# A minibinder against a discoidin domain

The surface this binder covers belongs to a discoidin domain-containing protein from Leptolyngbyaceae. It consists of an exposed β-strand, carrying acidic side chains and a tryptophan, and the loops around it.

Target sequence: MTAGSYSTLTDGNATTGHGTNNGTTEWIEADFGQPKLVSSVTVGGGSIPSWGGVATYLNNRTIRYSNDRVNWTIAVNITGVTDSGATQFKKFTLDSPVSARYWRIFSSGYLATTEFKLE

Starting binder, 72 residues: PTLEEAARPPVGRSARIRWPRRNGDEVDIEIYRTSDGRVNIKFSGPGLEVLRINLAAEYAEDTVRRIYAKMQ

A model of the two together, with the target as the first chain:
Amino acid sequence: MTAGSYSTLTDGNATTGHGTNNGTTEWIEADFGQPKLVSSVTVGGGSIPSWGGVATYLNNRTIRYSNDRVNWTIAVNITGVTDSGATQFKKFTLDSPVSARYWRIFSSGYLATTEFKLE
Amino acid sequence: PTLEEAARPPVGRSARIRWPRRNGDEVDIEIYRTSDGRVNIKFSGPGLEVLRINLAAEYAEDTVRRIYAKMQ
């Protein structure tokens, strides 16, 4: 099974705005059931047509991994994503492959993406 | 239940949806509210990793619709 099966799960939570108190967190998590060796992560940026063109919100969010859902390590600080216009995918190749069971896009405020693919 | 009904569970309840995949298996979608009023959506199925999404309740229905549409 590939992380591509979850690429469709990235559309919808951009507009929550729960960062108003900075204590609100949002995340999208893939649980592979056992460690998965991941070499790259792809996220999707752009305007979200089904939300009337609301922009994704990905820059300065992080990709994190864990084996226990308690202790998290940052693999990627997301940068360089274009959050407007037609959907554009951005792939982050890790310096070295990482084996971990749990993977998140993590935000201390709100979060919006059209893609979350781990390969 | 309908997708709309399942995607907006009452506080303290969970809802489950089984959605057919093209290969005849089903995706199990479990939607529940946490004590802080947010919604967690859990996707699982044979041969799939488990996906969990934490988000504000007012956006849960649309998120579920998008994910299901893309799993077809």

Every structure and outcome here reflects a computational prediction of the interface, and none comes from an experiment. Target residues are always labelled as such, and all others are the binder's. Each mutant is compared with the parent, meaning the best design so far.

At the start, the binder's fourth strand pairs with the exposed strand: V50, R52 and N54 make backbone hydrogen bonds to target D31, E29 and W27, respectively. R38, on the third strand, forms a salt bridge with target E26, while the second helix lies against the target's loops.

## The paired strand and its flanking loops

The swap R52→Q, in the middle of the fourth strand, makes predicted affinity fall sharply. The arginine lies against target W27 and forms salt bridges with target E29 and D31. Glutamine is shorter and neutral, so lost charge pairing is a likely cause, although the mutant cannot be placed reliably enough to read its contacts.

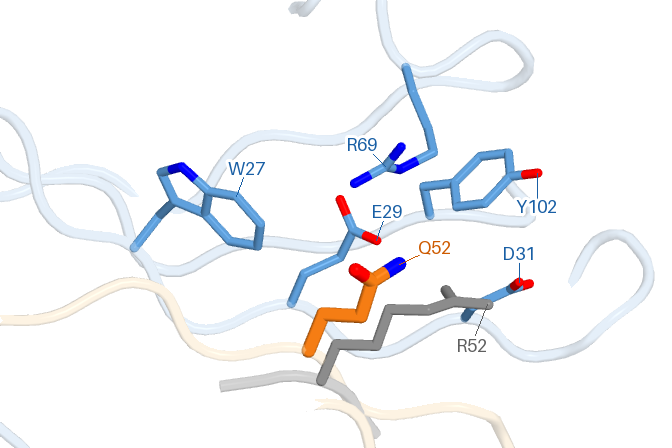
R52→Q beside target W27, E29, D31, R69 and Y102, with the old side chain gray, the new one orange and target residues blue. Throughout, dashed lines are the polar contacts of just the one model drawn; only those that persist from model to model count as bonds in the text.

Two loop swaps, L48→A and Y59→F, together leave the score about level, and the parent stays. Position 48 only grazes the target in either form. As the binder shifts, the ring at 59, now without its hydroxyl, moves from target T15 and T16 to target G19 and T20. Gains and losses elsewhere appear to cancel.

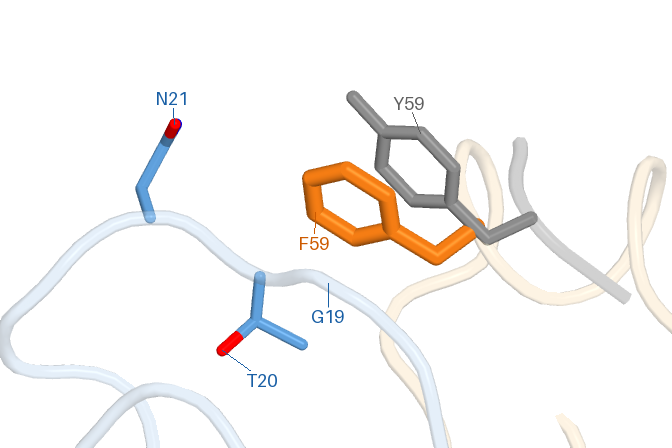
Y59→F near target G19, T20 and N21, with the old binder overlaid on the new pose.

A mutant with V50→I and L55→G, both on the fourth strand, is superior by the score and becomes the parent. Isoleucine keeps valine's backbone bond and packing with target D31 while adding a carbon. L55 had no stable contact, and glycine merely brushes target E26. R52 also gains contact with target R69. Either swap could be responsible.

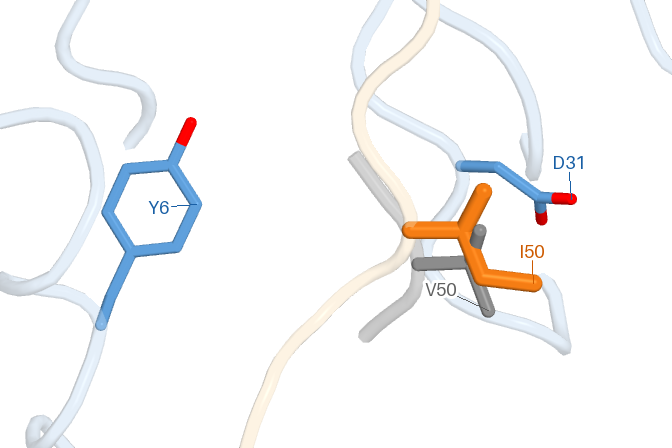
V50→I beside target Y6 and D31.

With L51→I and R52→N, predicted affinity falls steeply. Position 51 trades target L9 for target A30. Asparagine at 52 keeps the backbone pairing and hydrogen-bonds to target E29, but the salt bridges to target E29 and D31 are gone. A neutral hydrogen bond seems a poor replacement on this acidic patch, though the swap at 51 may contribute.

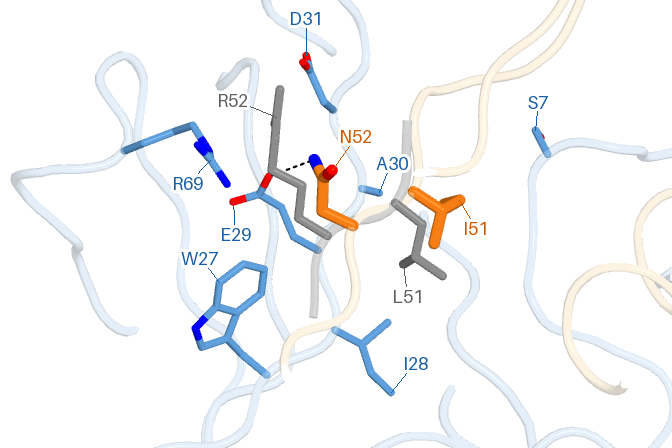
R52→N and L51→I among target S7, W27, I28, E29, A30, D31 and R69.

## The sheet and the second helix

Combining N54→P on the fourth strand with R66→Y on the second helix gives a far inferior mutant by the score. In the parent, N54 pairs with the backbone of target W27 and R66 hydrogen-bonds to target S50. The mutant has no trustworthy pose. Proline lacks an amide hydrogen and fits strands poorly, which could disrupt pairing, but its effect is not isolated.

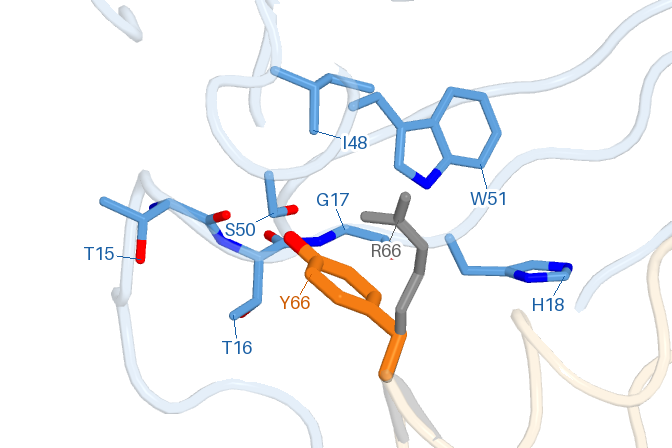
R66→Y near target T15, T16, S50 and W51, with the mutant overlaid on the parent's pose.

Predicted affinity also falls a long way with I50→N and the helix swap D62→W. Asparagine retains the backbone bond and packing with target D31. At 62, a hydrogen bond to target W51 gives way to packing against it. The cost may lie in that lost bond, in asparagine's weaker preference for strands, or in both.

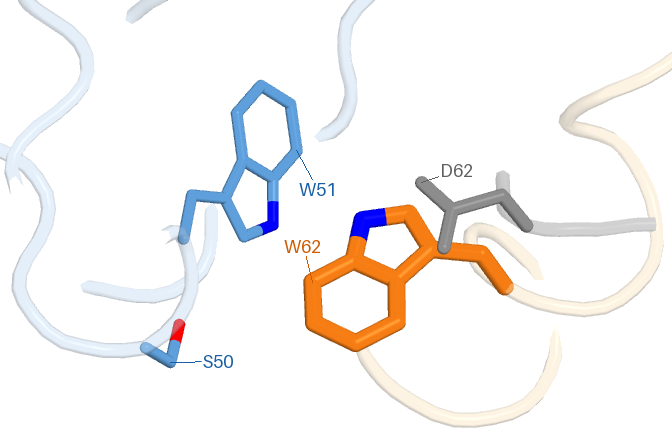
D62→W beside target S50 and W51.

R21→Q on the first strand and E58→T in a loop yield a mutant that is much inferior by the score. Neither position holds a lasting contact before or after. The binder shifts, however, separating R52 from target R69 and breaking the hydrogen bond between D62 and target W51. The effect is presumably indirect, since local contacts do not explain it.

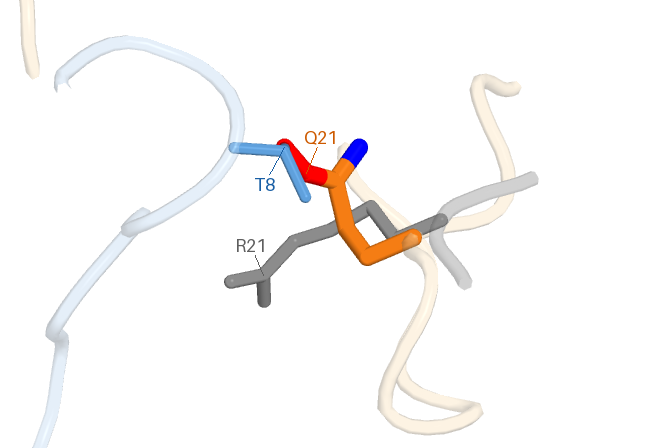
R21→Q and target T8, with the old binder overlaid on the new pose.

When R52→Y accompanies D62→M, predicted affinity falls heavily. Tyrosine still rests against target W27 and E29 and keeps the backbone bond, but forms no salt bridges. Methionine touches target W51 without aspartate's hydrogen bond. Taken together, the swaps suggest that packing alone does not make up for these polar interactions.

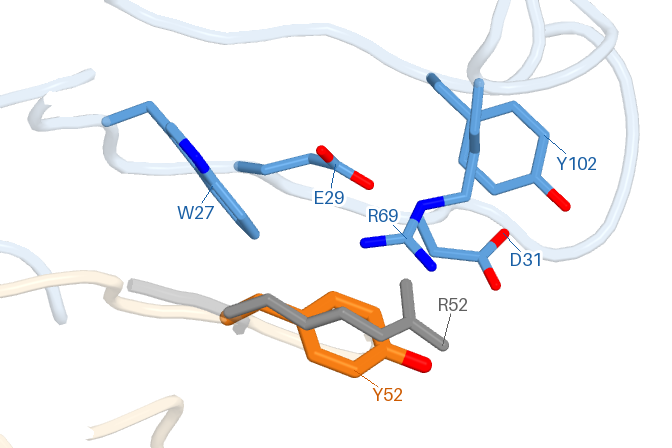
R52→Y among target W27, E29, D31, R69 and Y102.

The mutant carrying I50→N and R52→K is far inferior by the score. No dependable pose shows what becomes of the parent's contacts with target W27, E29 and D31. Lysine keeps the positive charge but lacks arginine's broad, flat guanidinium group. That may matter, but I50→N has already appeared in another steep fall, so lysine cannot be judged separately.

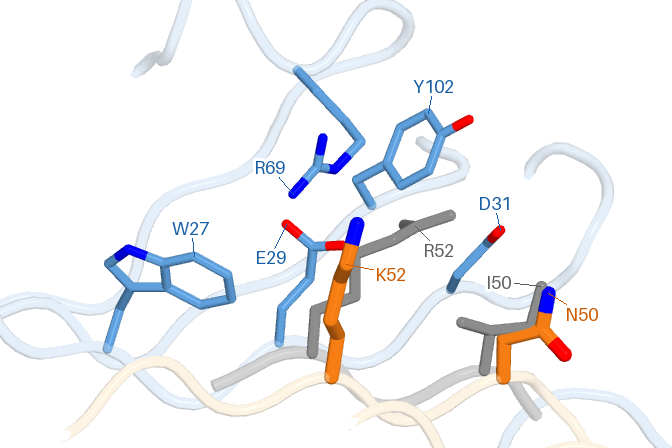
R52→K and I50→N with target W27, E29, D31, R69 and Y102.

On its own, I50→S makes predicted affinity fall. Serine preserves the backbone bond to target D31 but loses the packing against it, and the binder shifts. A branched, nonpolar side chain probably helps here both by covering the neighbouring surface and by favoring an extended backbone.

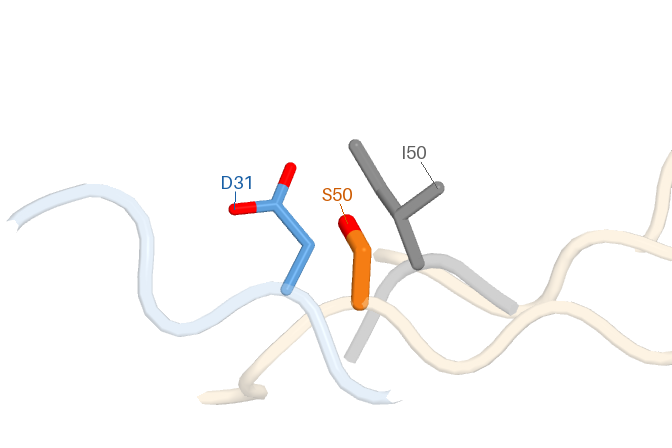
I50→S beside target D31.

Two fourth-strand swaps, N54→M and A56→Y, bring a large fall in predicted affinity. N54 had both paired with and leaned against target W27, whereas A56 only skimmed target E26. The larger side chains may be hard to accommodate at this end of the strand, but the mutant's placement is too uncertain to tell.

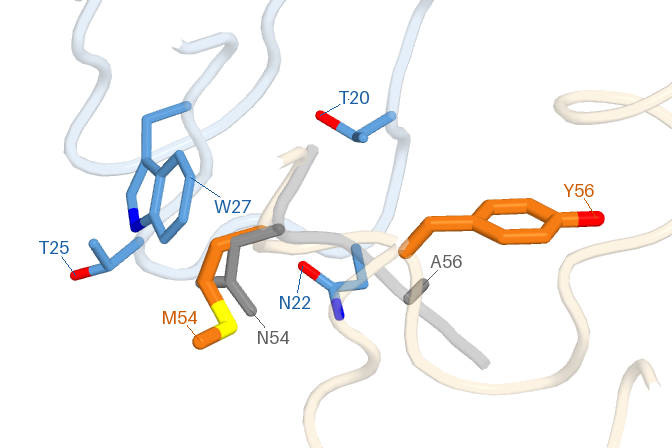
A56→Y and N54→M near target T20, N22, T25 and W27, with the mutant overlaid on the parent's pose.

By the score, I50→H with I53→S is greatly inferior to the parent. Histidine maintains the contacts with target D31. Serine barely reaches target I28, against which I53 had packed, and a new hydrogen bond from N54 to the backbone of target W27 evidently does not compensate. Losing hydrophobic contact and two strand-favoring isoleucines is a plausible explanation.

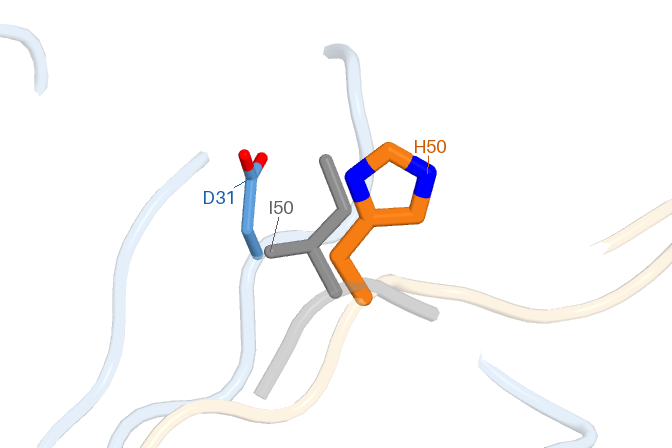
I50→H next to target D31.

Predicted affinity falls when I50→P is paired with the helix swap K70→R. Proline retains packing and a backbone bond with target D31, as its carbonyl can still accept one. Arginine touches target L9 and D11 just as lysine did. The binder shifts and R52 loses its packing against target E29, perhaps because proline distorts the strand.

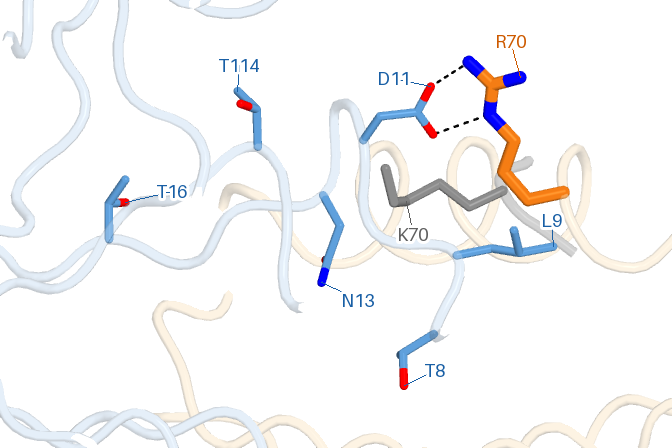
K70→R among target T8, L9, D11, N13, T16 and T114.

With the single helix swap I67→T, predicted affinity rises, and this mutant becomes the parent. Isoleucine had no persistent target contact, and the smaller, more polar threonine only grazes target T8. Meanwhile, E49 loses contact with target Y6. These changes offer no clear reason for the gain.

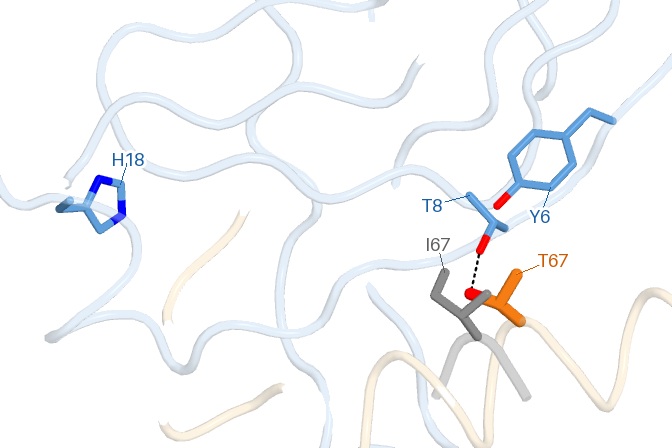
I67→T near target Y6, T8 and H18.

## The third and fourth strands

The loop swap G37→D, together with N40→Q on the third strand, is superior by the score, and both are carried forward. Position 37 has no steady contact in either form. In a shifted pose, the longer glutamine settles against target W27, which asparagine scarcely reached. Better coverage of the indole ring may explain the gain, although neither swap is tested alone.

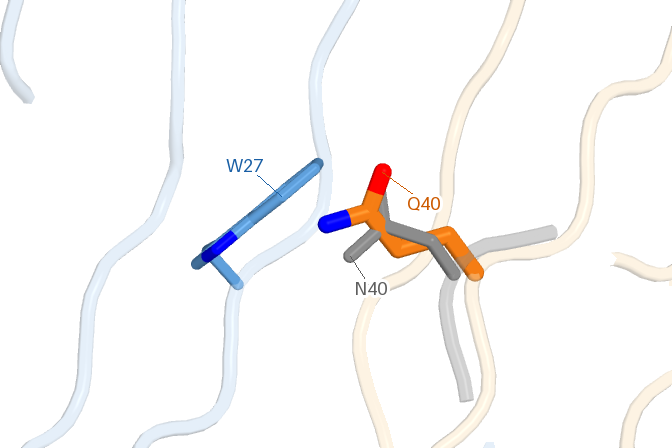
N40→Q beside target W27.

On this parent, R38→I with R52→Q makes predicted affinity fall. Isoleucine touches target T24 but gives up the salt bridge to target E26 and a hydrogen bond to the backbone of target T25. Glutamine keeps its backbone pairing and its contact with target W27, yet loses the salt bridges to target E29 and D31. The binder shifts, and the outcome again suggests that this acidic strand favors positive partners.

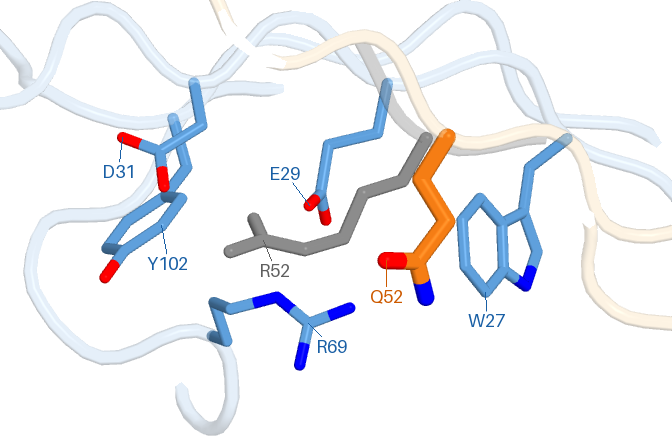
R52→Q among target W27, E29, D31, R69 and Y102.

## The rim of the interface

G55→Y on the fourth strand and Y59→W in the following loop give a mutant that is inferior by the score. Both positions had little contact in the parent. Tyrosine now lies against target G12, N13 and E26, hydrogen-bonding to the backbone of the first two, and tryptophan meets target N13. The added contacts do not explain the fall, though the accompanying shift in pose may reflect crowding.

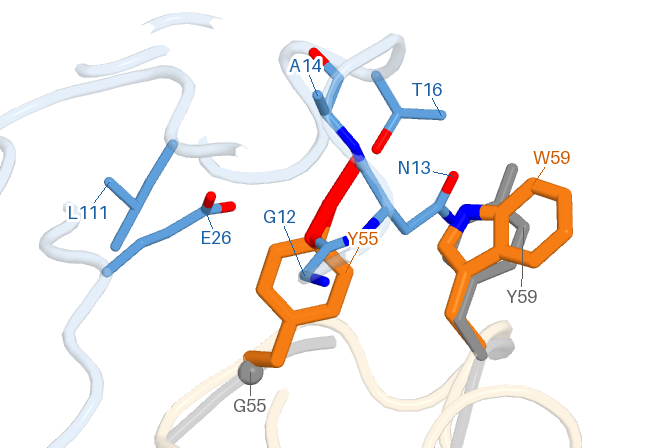
G55→Y and Y59→W near target G12, N13, A14, T16, E26 and L111.

For the loop swap E49→W combined with the helix swap R66→F, predicted affinity falls sharply. Position 49 stays against target F32 but exchanges target M1 for target A30. Phenylalanine loses arginine's contact with target W51, and the binder moves, bringing A69 against target I28. Replacing charged side chains with rigid rings may unsettle the fit at either site.

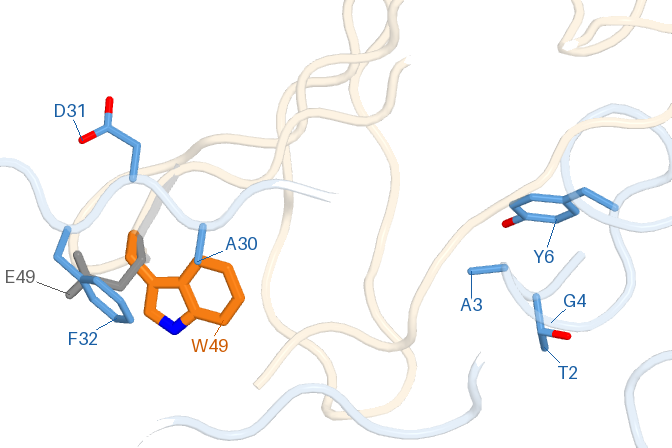
E49→W among target T2, A3, G4, Y6, A30, D31 and F32.

## The whole interface

The best design in the series carries G37→D, N40→Q, V50→I, L55→G and I67→T. It is far superior to the start by the score, and its interface is predicted with confidence.

Final sequence: PTLEEAARPPVGRSARIRWPRRNGDEVDIEIYRTSDDRVQIKFSGPGLEILRINGAAEYAEDTVRRTYAKMQ

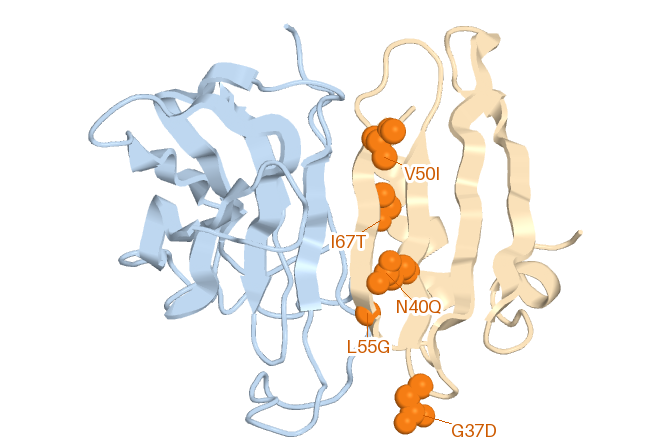
The final complex, with the target pale blue, the binder pale orange and side chains that differ from the start as orange spheres.

The predictions favor a binder that extends the target's sheet, with positions 50, 52 and 54 pairing with the backbone of target D31, E29 and W27. Arginine is preferred at 52, where it bridges target E29 and D31 despite the nearby positive charge of target R69. R38 complements target E26 in the same way. Isoleucine suits 50 and 53, while glutamine at 40 and asparagine at 54 cover target W27. At the rim, L48 meets target Y6, E49 meets target M1 and F32, and R66 rests on target W51. Threonine is favored over isoleucine at 67, for reasons that remain unclear.

The predictions disfavor neutral residues at 52 and serine at 50. With less certainty, because the swaps come in pairs, they also disfavor other polar residues at 50, proline in the paired strand, hydrophobic replacements for D62, and bulky aromatic swaps around the rim, even ones that add contacts.